The target is a HalOD1 output domain-containing protein from Haloferacaceae, a family of salt-loving archaea. The binder is an antibody Fv, a paired heavy (H:) and light (L:) variable domain. Structures and outcomes alike were computed from predicted complexes judged at the binding interface; nothing here was measured.

Target sequence: MKRAQPDGISDSATASSGTTFDFDPGRETIVVDVVEAVSAIAGVEAQQFEPRLYEAIDPDALTRLIQSGGDGVSVSFELGEYQVTVRGRGEIEVADL

Starting design: VH: QVQLQESGPGLVAPSQSLSITCTVSGFSLTSYGVNWVRQPPGKGLEWLGMIYSDGSTSYNSALKSRLSISKDNSKSQVFLKMNSLHTDDTARYYCARDYFGYFDYWGQGTTLTVSS VL: DIVLTQSPASLSASVGETVTITCRASGNVYGLLAWYQQKQGKSPQLLVYYASRLADGVPSRFSGSGSGTQYSLKINSLQPDDFGSYYCQHAGQQPFTFGGGTKLEIK

Modelled complex:
């Protein structure tokens, strides 16, 4: 059950209203994990939603930084109508801008 | 029910232009992009290009100089225009809904024959 | 542009066999790789997205795997309905491209 369902959907009640997703930073799936996290939040209701990750951030650079940067590293970028934060400890946060 | 349906002229002479219309239902063109894909008889699939929900476009680099994709959100229609047709453009043309880089629903396709 | 090379181009197999089709990308596609099935005279249908996720309604005897530049589709216990053509497609960058296809024929 764990992590097929994002924990952040449980309403973290943060001021940003961000939703948090877990991922394994050691696997070669970081790009897929980001796309899935954003798609889960955007769903079919987001008019502005067609994220083009490769236009928002270099996917190779993102992957290298997260895989090499340790638990404390954090990368944030804008994707569509969202701010995406990827953390080296295995967390993706998707928040409204 | 998500549906896509292509309509086009069927037969066109070489050097002329093509216009194919993709009419969609069950989803909004302001929420999803649409891809165009063709398949020559007995051959594989070739991606032609797409239009995003925001109206921006992307094209197959080999065909970019001859292609134009546009849409009318209020009519739920996407348009493929191709100039300077050759007999090699003979194919079945599909439109397909984009969902984060994969094509989850396809139309039946419409056949274009380019022949003098 | 990313070129996808499928192997084999054609394959004959019997009902009940297990087959594997491969797709090699000329550059990293980051797991953004889909597989489609096309039966004779029909439109393609999505089988697998994001390398390993099964589309709704696809039997669990289909499975996808891979990362980076190497991907595969495995079909366990072939059924009569599985014969047709299979295509990989990537969304790792623009333009999207398809593999050349694999025709799976009954032996």
């Amino acid at each position: 059950m764990k992590r097929a369902q994002p924990d952040g959907i449980s309403d973290s009640a943060t001021a940003s209203s961000g939703t948090t997703f877990d991922f394994d930073p050691g696997r070669e799936t970081i790009v897929v994990d980001v796309v899935e996290a954003v798609s889960a939040i955007a769903g079919v209701e987001a008019q502005q939603f067609e994220p083009r990750l490769y236009e928002a951030i270099d996917p190779d650079a993102l992957t290298r930084l997260i895989q090499s940067g340790g638990d404390g590293v954090s990368v944030s970028f804008e994707l569509g109508e969202y701010q995406v934060t990827v953390r080296g400890r295995g967390e993706i946060e998707v928040a409204d801008l | 029910q998500v549906q896509l349906q292509e309509s086009g002229p069927g037969l066109v002479a070489p050097s002329q232009s093509l216009s194919i219309t993709c009419t969609v239902s069950g989803f909004s063109l302001t929420s999803y992009g649409v891809n165009w894909v063709r398949q020559p008889p007995g051959k594989g699939l070739e991606w032609l290009g797409m239009i995003y929900s925001d109206g921006s476009t992307s094209y197959n680099s080999a065909l970019k100089s001859r292609l134009s994709i546009s849409k009318d959100n209020s009519k739920s229609q996407v348009f493929l225009k191709m100039n300077s047709l050759h007999t090699d453009d003979t194919a079945r043309y599909y439109c397909a809904r984009d969902y984060f880089g994969y094509f989850d629903y396809w139309g039946q396709g419409t056949t274009l024959t380019v022949s003098s | 542009d990313i070129v996808l090379t499928q192997s084999p181009a054609s394959l004959s197999a019997s009902v009940g066999e297990t087959v594997t089709i491969t797709c090699r990308a000329s550059g990293n596609v980051y797991g953004l790789l889909a597989w489609y099935q096309q039966k004779q005279g029909k439109s393609p249908q999505l089988l697998v997205y994001y390398a390993s996720r099964l589309a709704d309604g696809v039997p669990s005897r289909f499975s996808g795997s891979g990362s980076g530049t190497q991907y595969s589709l495995k079909i366990n216990s072939l059924q009569p309905d599985d014969f047709g053509s299979y295509y990989c497609q990537h969304a790792g960058q623009q333009p999207f491209t398809f593999g050349g296809g694999t025709k799976l024929e009954i032996k």

Residues are numbered sequentially along each chain, not by an antibody scheme. The site on the target combined a helical face (V31, V32, V35, E36, S39, Y54, P59, D60, T63) with loop residues E28, Q48, F49, E50, P51 and R52. It therefore offered greasy valines, several acids and one prominent base, R52. In the starting model, the heavy chain covered mainly the E50–R52 loop, and the light chain lay over the valines, Y54 and D60.

The first variant carried one replacement in the first light-chain CDR, L:Y30→H. It was predicted to be strongly damaging, so the running best stayed as it was. L:Y30 had packed against target V31, P59 and D60 and hydrogen-bonded to D60; with histidine, the model no longer placed the residue reliably. Histidine is also aromatic and polar, so side-chain chemistry alone does not explain so large a loss.

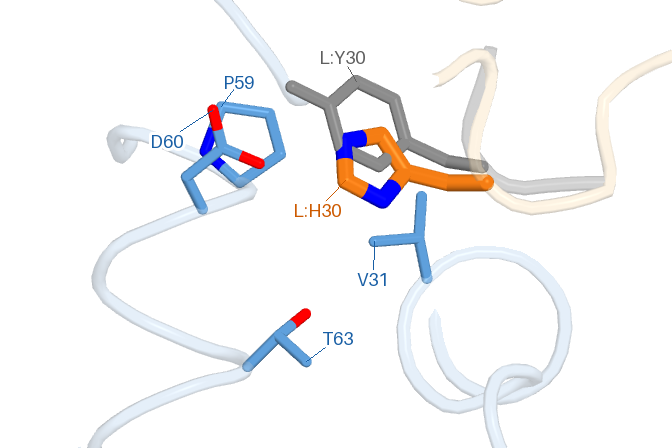
L:Y30→H near target V31, P59, D60 and T63, with the old side chain gray, the new one orange and the target blue. The close-ups each come from a single predicted structure, whose polar contacts are dashed; the text goes by what most predictions agree on, which may be fewer bonds.

The next variant combined H:T30→V, H:S53→T and L:L32→G. Together they were predicted to be strongly damaging, and the running best was kept. H:T30 had packed on target Q47, H:S53 had hydrogen-bonded to E50 through both backbone and side chain, and L:L32 had rested on V31 and V32. None of the three new residues had a dependable placement. Glycine has no side chain to cover the valines, which may have contributed, but the effects cannot be separated.

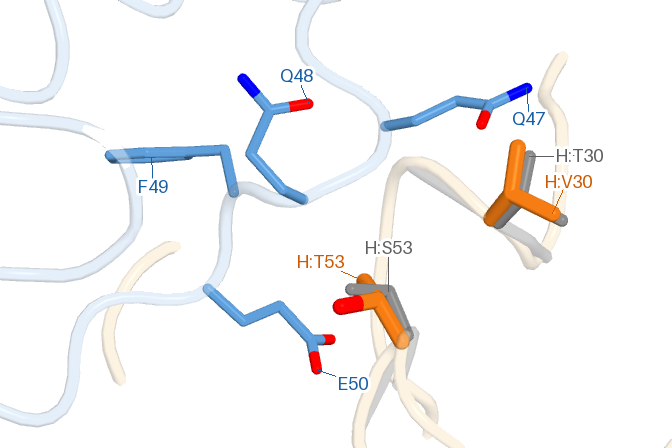
H:S53→T and H:T30→V beside target Q47, Q48, F49 and E50.

Three heavy-chain replacements followed: H:Y52→W and H:S56→H in the second CDR, and H:F100→L in the third. The set was predicted to be strongly damaging and was not carried forward. H:Y52 had packed on target E50 and R52 and hydrogen-bonded to Y54, H:S56 had hydrogen-bonded to R52, and H:F100 had packed on V35, S39, F49 and P51. The model lost a trustworthy arrangement for all three. Leucine lacks phenylalanine's aromatic ring, a possible cost, though no single replacement can be blamed.

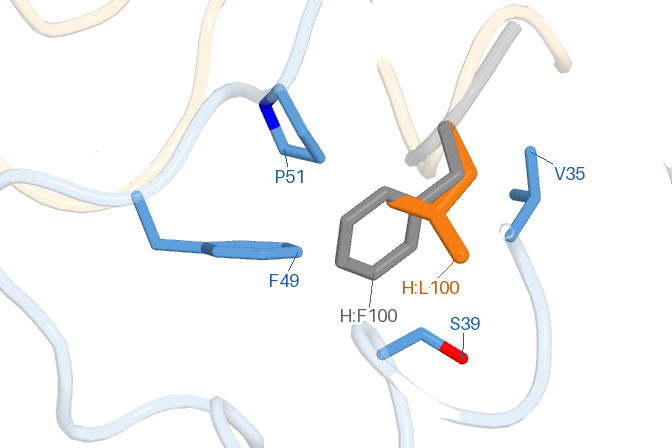
H:F100→L with target V35, S39, F49 and P51.

L:Y30 was then replaced by a larger aromatic, L:Y30→W. This was predicted to be damaging, and the running best did not change. The tyrosine's packing on target V31, P59 and D60 and its hydrogen bond to D60 were not replaced by any contact the model could place with confidence. Tryptophan's extra bulk may have suited this spot poorly.

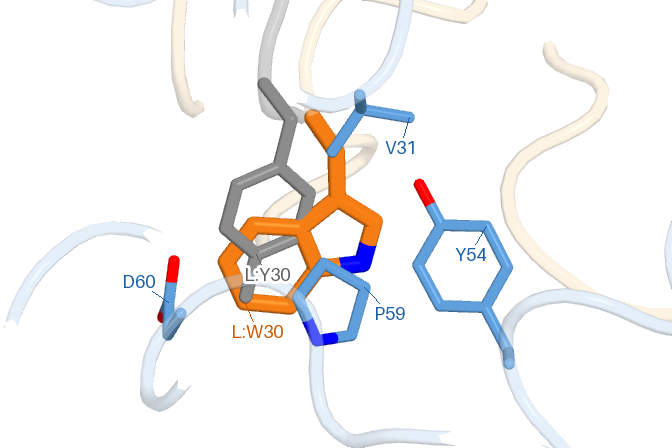
L:Y30→W among target V31, Y54, P59 and D60.

In the third light-chain CDR, the next variant made the replacement L:Q94→P. It was predicted to be damaging in this background, leaving the running best in place. L:Q94 had both packed on and hydrogen-bonded to target Y54, while the proline's position was uncertain. A proline side chain cannot hydrogen-bond, which may account for part of the loss.

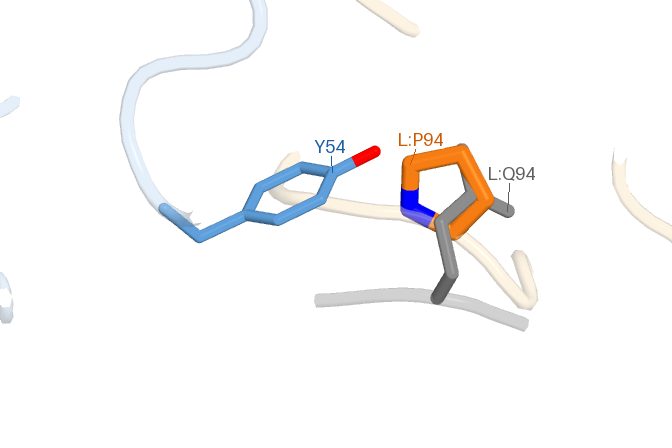
L:Q94→P facing target Y54.

Another variant joined H:Y52→W, H:S53→Q and L:Y30→D. It was predicted to be strongly damaging, and the running best stood. The replacements affected H:Y52's contacts with target E50, R52 and Y54, H:S53's paired hydrogen bonds to E50, and L:Y30's contacts with V31, P59 and D60. No new residue settled into a reliable position. Aspartate at L:30 would have faced the acidic D60, so charge repulsion is one plausible contributor among three changes.

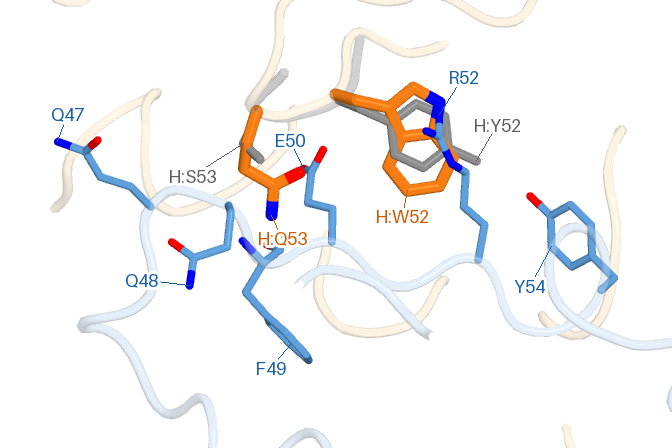
H:Y52→W and H:S53→Q around target Q47, Q48, F49, E50, R52 and Y54.

A single replacement in the first heavy-chain CDR, H:Y32→F, came next. It was predicted to be damaging and was set aside. H:Y32 had packed on target V44, and the phenylalanine had no well-defined placement. The change removes only a hydroxyl, which had made no listed bond to the target, so the contacts do not explain the result.

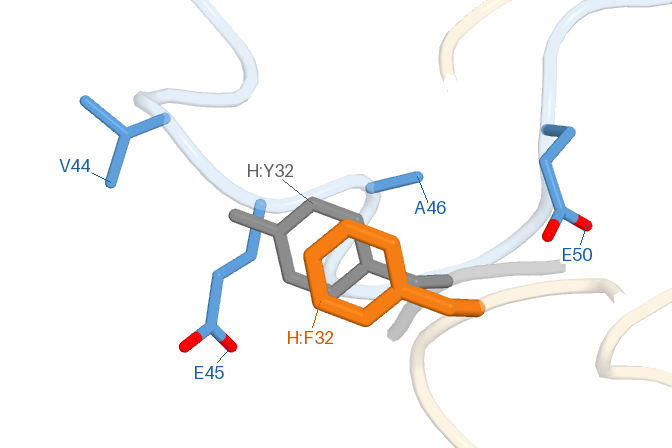
H:Y32→F near target V44, E45, A46 and E50.

The following variant placed H:S31→D, H:Y99→K and L:Q93→Y together. It was predicted to be damaging, with no change to the running best. All three original residues sat at the edge of the interface: H:S31 grazed target V44, A46, Q47 and F49, H:Y99 came near S39 and G43, and L:Q93 brushed Y54. Their replacements gained no contact that could be relied on, and the cause remains unresolved.

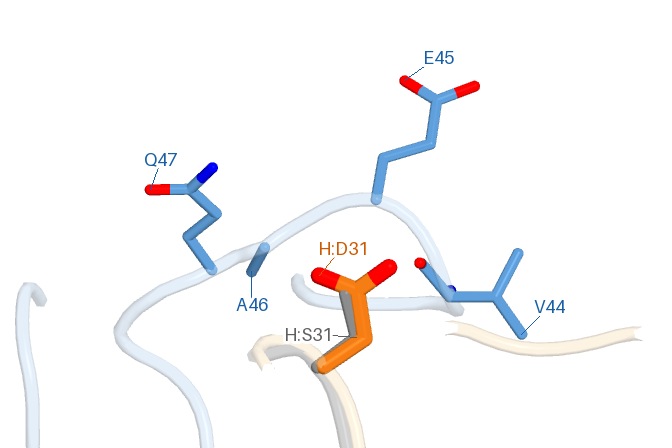
H:S31→D beside target V44, E45, A46 and Q47.

Next, H:S56→D, H:F100→Q and L:Y30→H were combined. The set was predicted to be advantageous, and all three became part of the running best. H:D56 turned a hydrogen bond to target R52 into a salt bridge, a natural match of opposite charges. L:H30 kept the tyrosine's packing on V31, P59 and D60 and its hydrogen bond to D60. H:Q100 touched V35, S39, F49 and P51 only lightly, and H:Y52 lost its hydrogen bond to Y54. The benefit belongs to the combination; L:Y30→H alone had fared badly in the starting design.

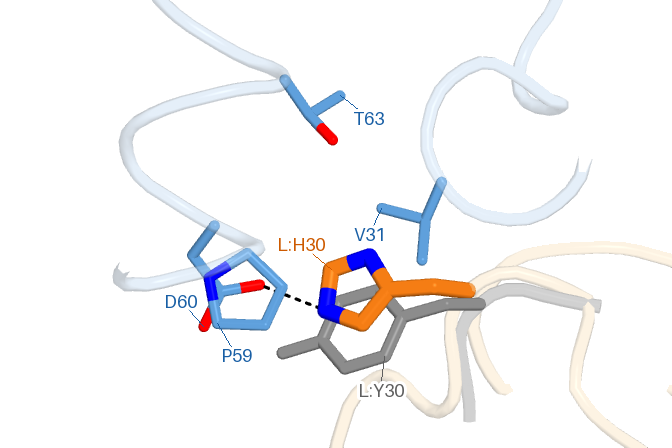
L:Y30→H with target V31, P59, D60 and T63.

The third heavy-chain CDR was changed again with H:Y99→N. This was predicted to be advantageous and joined the running best. Neither residue made a steady contact with the target, so any benefit was probably indirect. Elsewhere, H:Y52 regained its hydrogen bond to target Y54 and H:S31 packed on Q48, while L:Q94 lost its hydrogen bond to Y54 and H:D56 came near the like-charged E55.

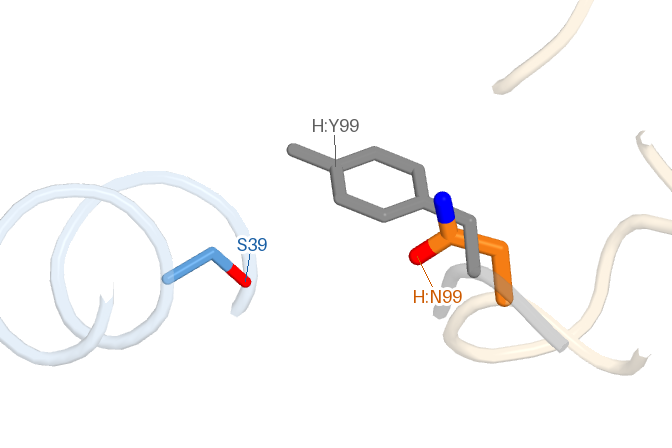
H:Y99→N near target S39.

A further variant brought in H:G33→S, H:Y102→R and L:G92→N. Together they were predicted to be advantageous and were carried forward. H:S33 kept the backbone hydrogen bond to target E50 and added one from its side chain, which glycine could not offer. H:R102 made no steady target contact, and L:N92 only skimmed Y54 and P59. Close like-charge approaches by H:D56 to E55 and H:D98 to E50 also disappeared, so credit remains shared.

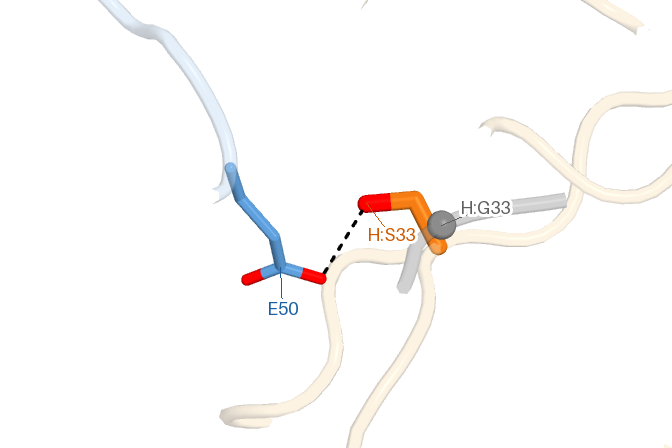
H:G33→S beside target E50.

L:Q94→P was then tried in the updated background. Here it was predicted to be advantageous and entered the running best. L:Q94 had again been modelled packing on and hydrogen-bonding to target Y54; proline kept the packing but gave up the bond. H:Q100 also regained packing on P51. The same replacement had been unfavorable earlier, which suggests that its value depended on the surrounding sequence.

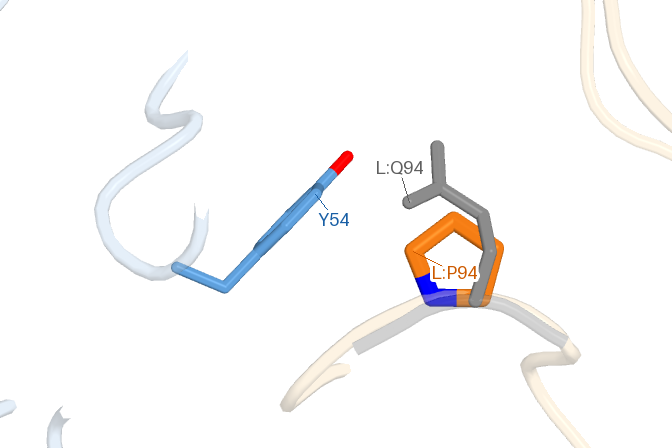
L:Q94→P against target Y54.

The next variant contained H:S31→D, L:H30→Y and L:P94→N. It was predicted to be strongly damaging and was not kept. L:Y30 retained packing on target V31, P59 and D60 and the hydrogen bond to D60, but lost histidine's bond to T63. L:N94 gave up proline's packing on Y54. H:D31 did pack on Q48, yet that gain did not offset the rest. The lost contacts may have contributed, but seem modest beside the size of the drop.

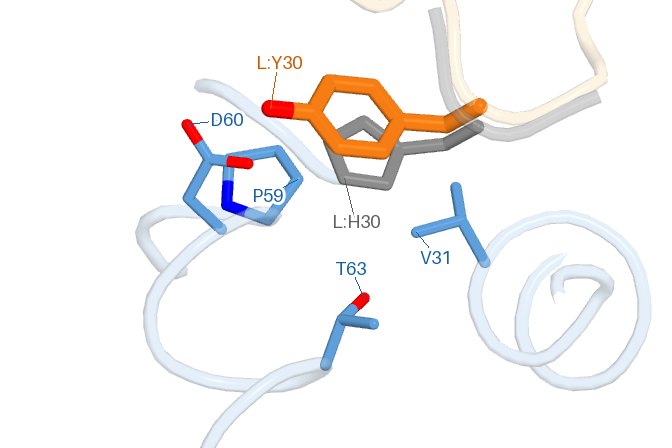
L:H30→Y among target V31, P59, D60 and T63.

A small polar replacement, L:A91→S, was tested alone in the third light-chain CDR. It was predicted to be tolerated, with essentially no change, and the running best was retained. Neither alanine nor serine made a steady contact with the target, consistent with the neutral result.

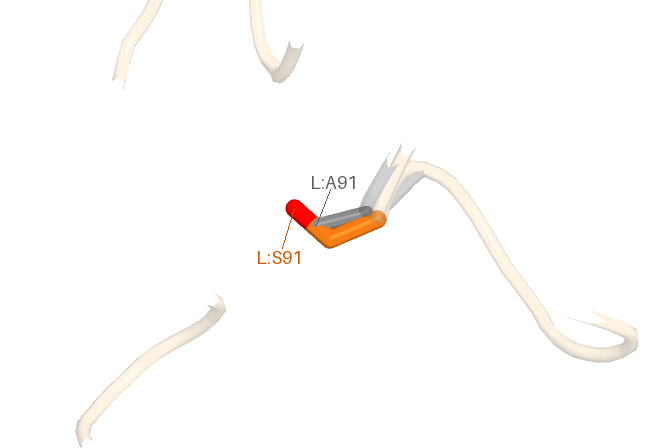
L:A91→S, with no target residue close enough to be drawn.

Three neighbors in the second heavy-chain CDR changed next: H:Y52→Q, H:S53→K and H:D54→Y. The variant was predicted to be damaging and was left behind. H:Q52 kept the hydrogen bond to target Y54 but lost tyrosine's packing on E50 and R52. H:K53 packed on E50 without serine's hydrogen bonds, and H:Y54 lost the salt bridge to R52. H:D56's bridge to R52 also vanished, although H:D98 formed one. Removing the negative charge at H:54 probably weakened the match to R52, but the three effects remain mixed.

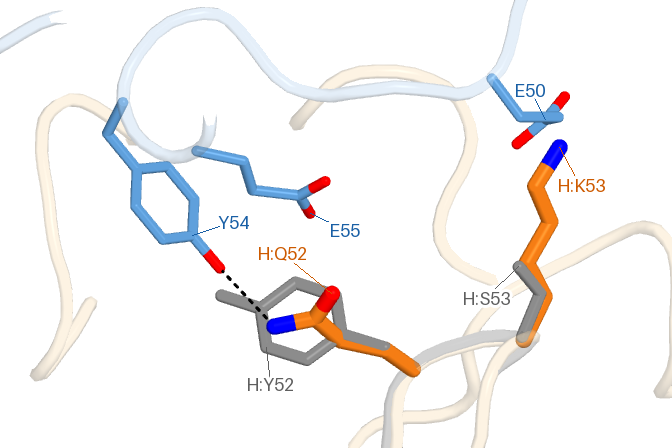
H:Y52→Q and H:S53→K near target E50, Y54 and E55.

The last variant paired H:Y52→W with L:S52→D and L:Q93→R. It was predicted to be tolerated, at about the level of the running best, and was not adopted. H:W52 kept the packing on target E50 and R52 but lost the hydrogen bond to Y54. L:R93 preserved packing on Y54, and L:D52 merely brushed R27. Retained aromatic packing may explain why H:W52 was acceptable here.

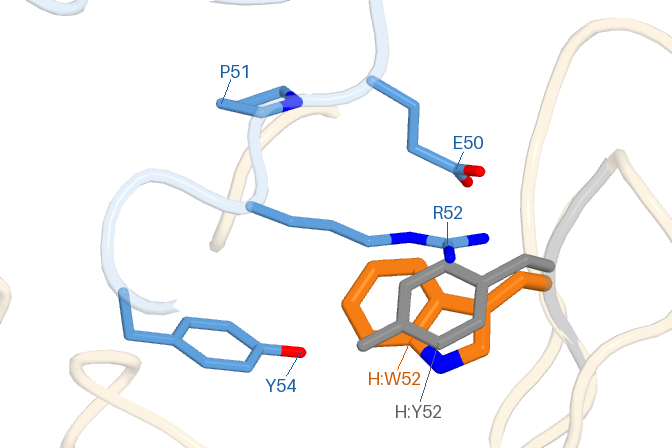
H:Y52→W with target E50, P51, R52 and Y54.

The overall best was therefore the running best reached with L:Q94→P. It was predicted to be far better than the starting design, with a confidently modelled interface, and carried H:G33→S, H:S56→D, H:Y99→N, H:F100→Q, H:Y102→R, L:Y30→H, L:G92→N and L:Q94→P.

Final design: VH: QVQLQESGPGLVAPSQSLSITCTVSGFSLTSYSVNWVRQPPGKGLEWLGMIYSDGDTSYNSALKSRLSISKDNSKSQVFLKMNSLHTDDTARYYCARDNQGRFDYWGQGTTLTVSS VL: DIVLTQSPASLSASVGETVTITCRASGNVHGLLAWYQQKQGKSPQLLVYYASRLADGVPSRFSGSGSGTQYSLKINSLQPDDFGSYYCQHANQPPFTFGGGTKLEIK

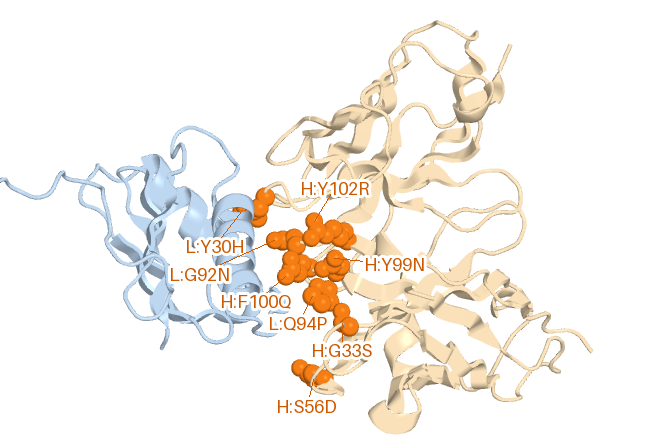
The whole final complex, with the target pale blue, the binder pale orange and side chains that differ from the start shown as orange spheres.

For this target, the predictions favor acids at H:54 and H:56 to pair with R52, and small hydroxyl residues at H:33 and H:53 to hydrogen-bond with E50. H:52 appears to want an aromatic: tyrosine packs on E50 and R52 and also reaches Y54, while tryptophan was acceptable only in the later background. At H:100, glutamine worked within a successful combination, bonding to S39 and packing on P51 in the final model. On the light chain, L:30 needs a side chain that can both pack on V31 and P59 and hydrogen-bond to D60; histidine served well in the evolved design, but not alone in the starting one. L:32 and L:50 cover the valines with leucine and tyrosine, L:53 offers arginine to E36, and L:93 and L:94 pack on Y54. The predictions advise against an acid at L:30 beside D60, and against giving up the acid at H:54, though both were tested only in combinations. Replacements at H:53 and aspartate at H:31 also appeared only in unsuccessful sets, so caution there is sensible but unproven. Finally, L:30 and L:94 show that a replacement is worth retesting once its surroundings have changed.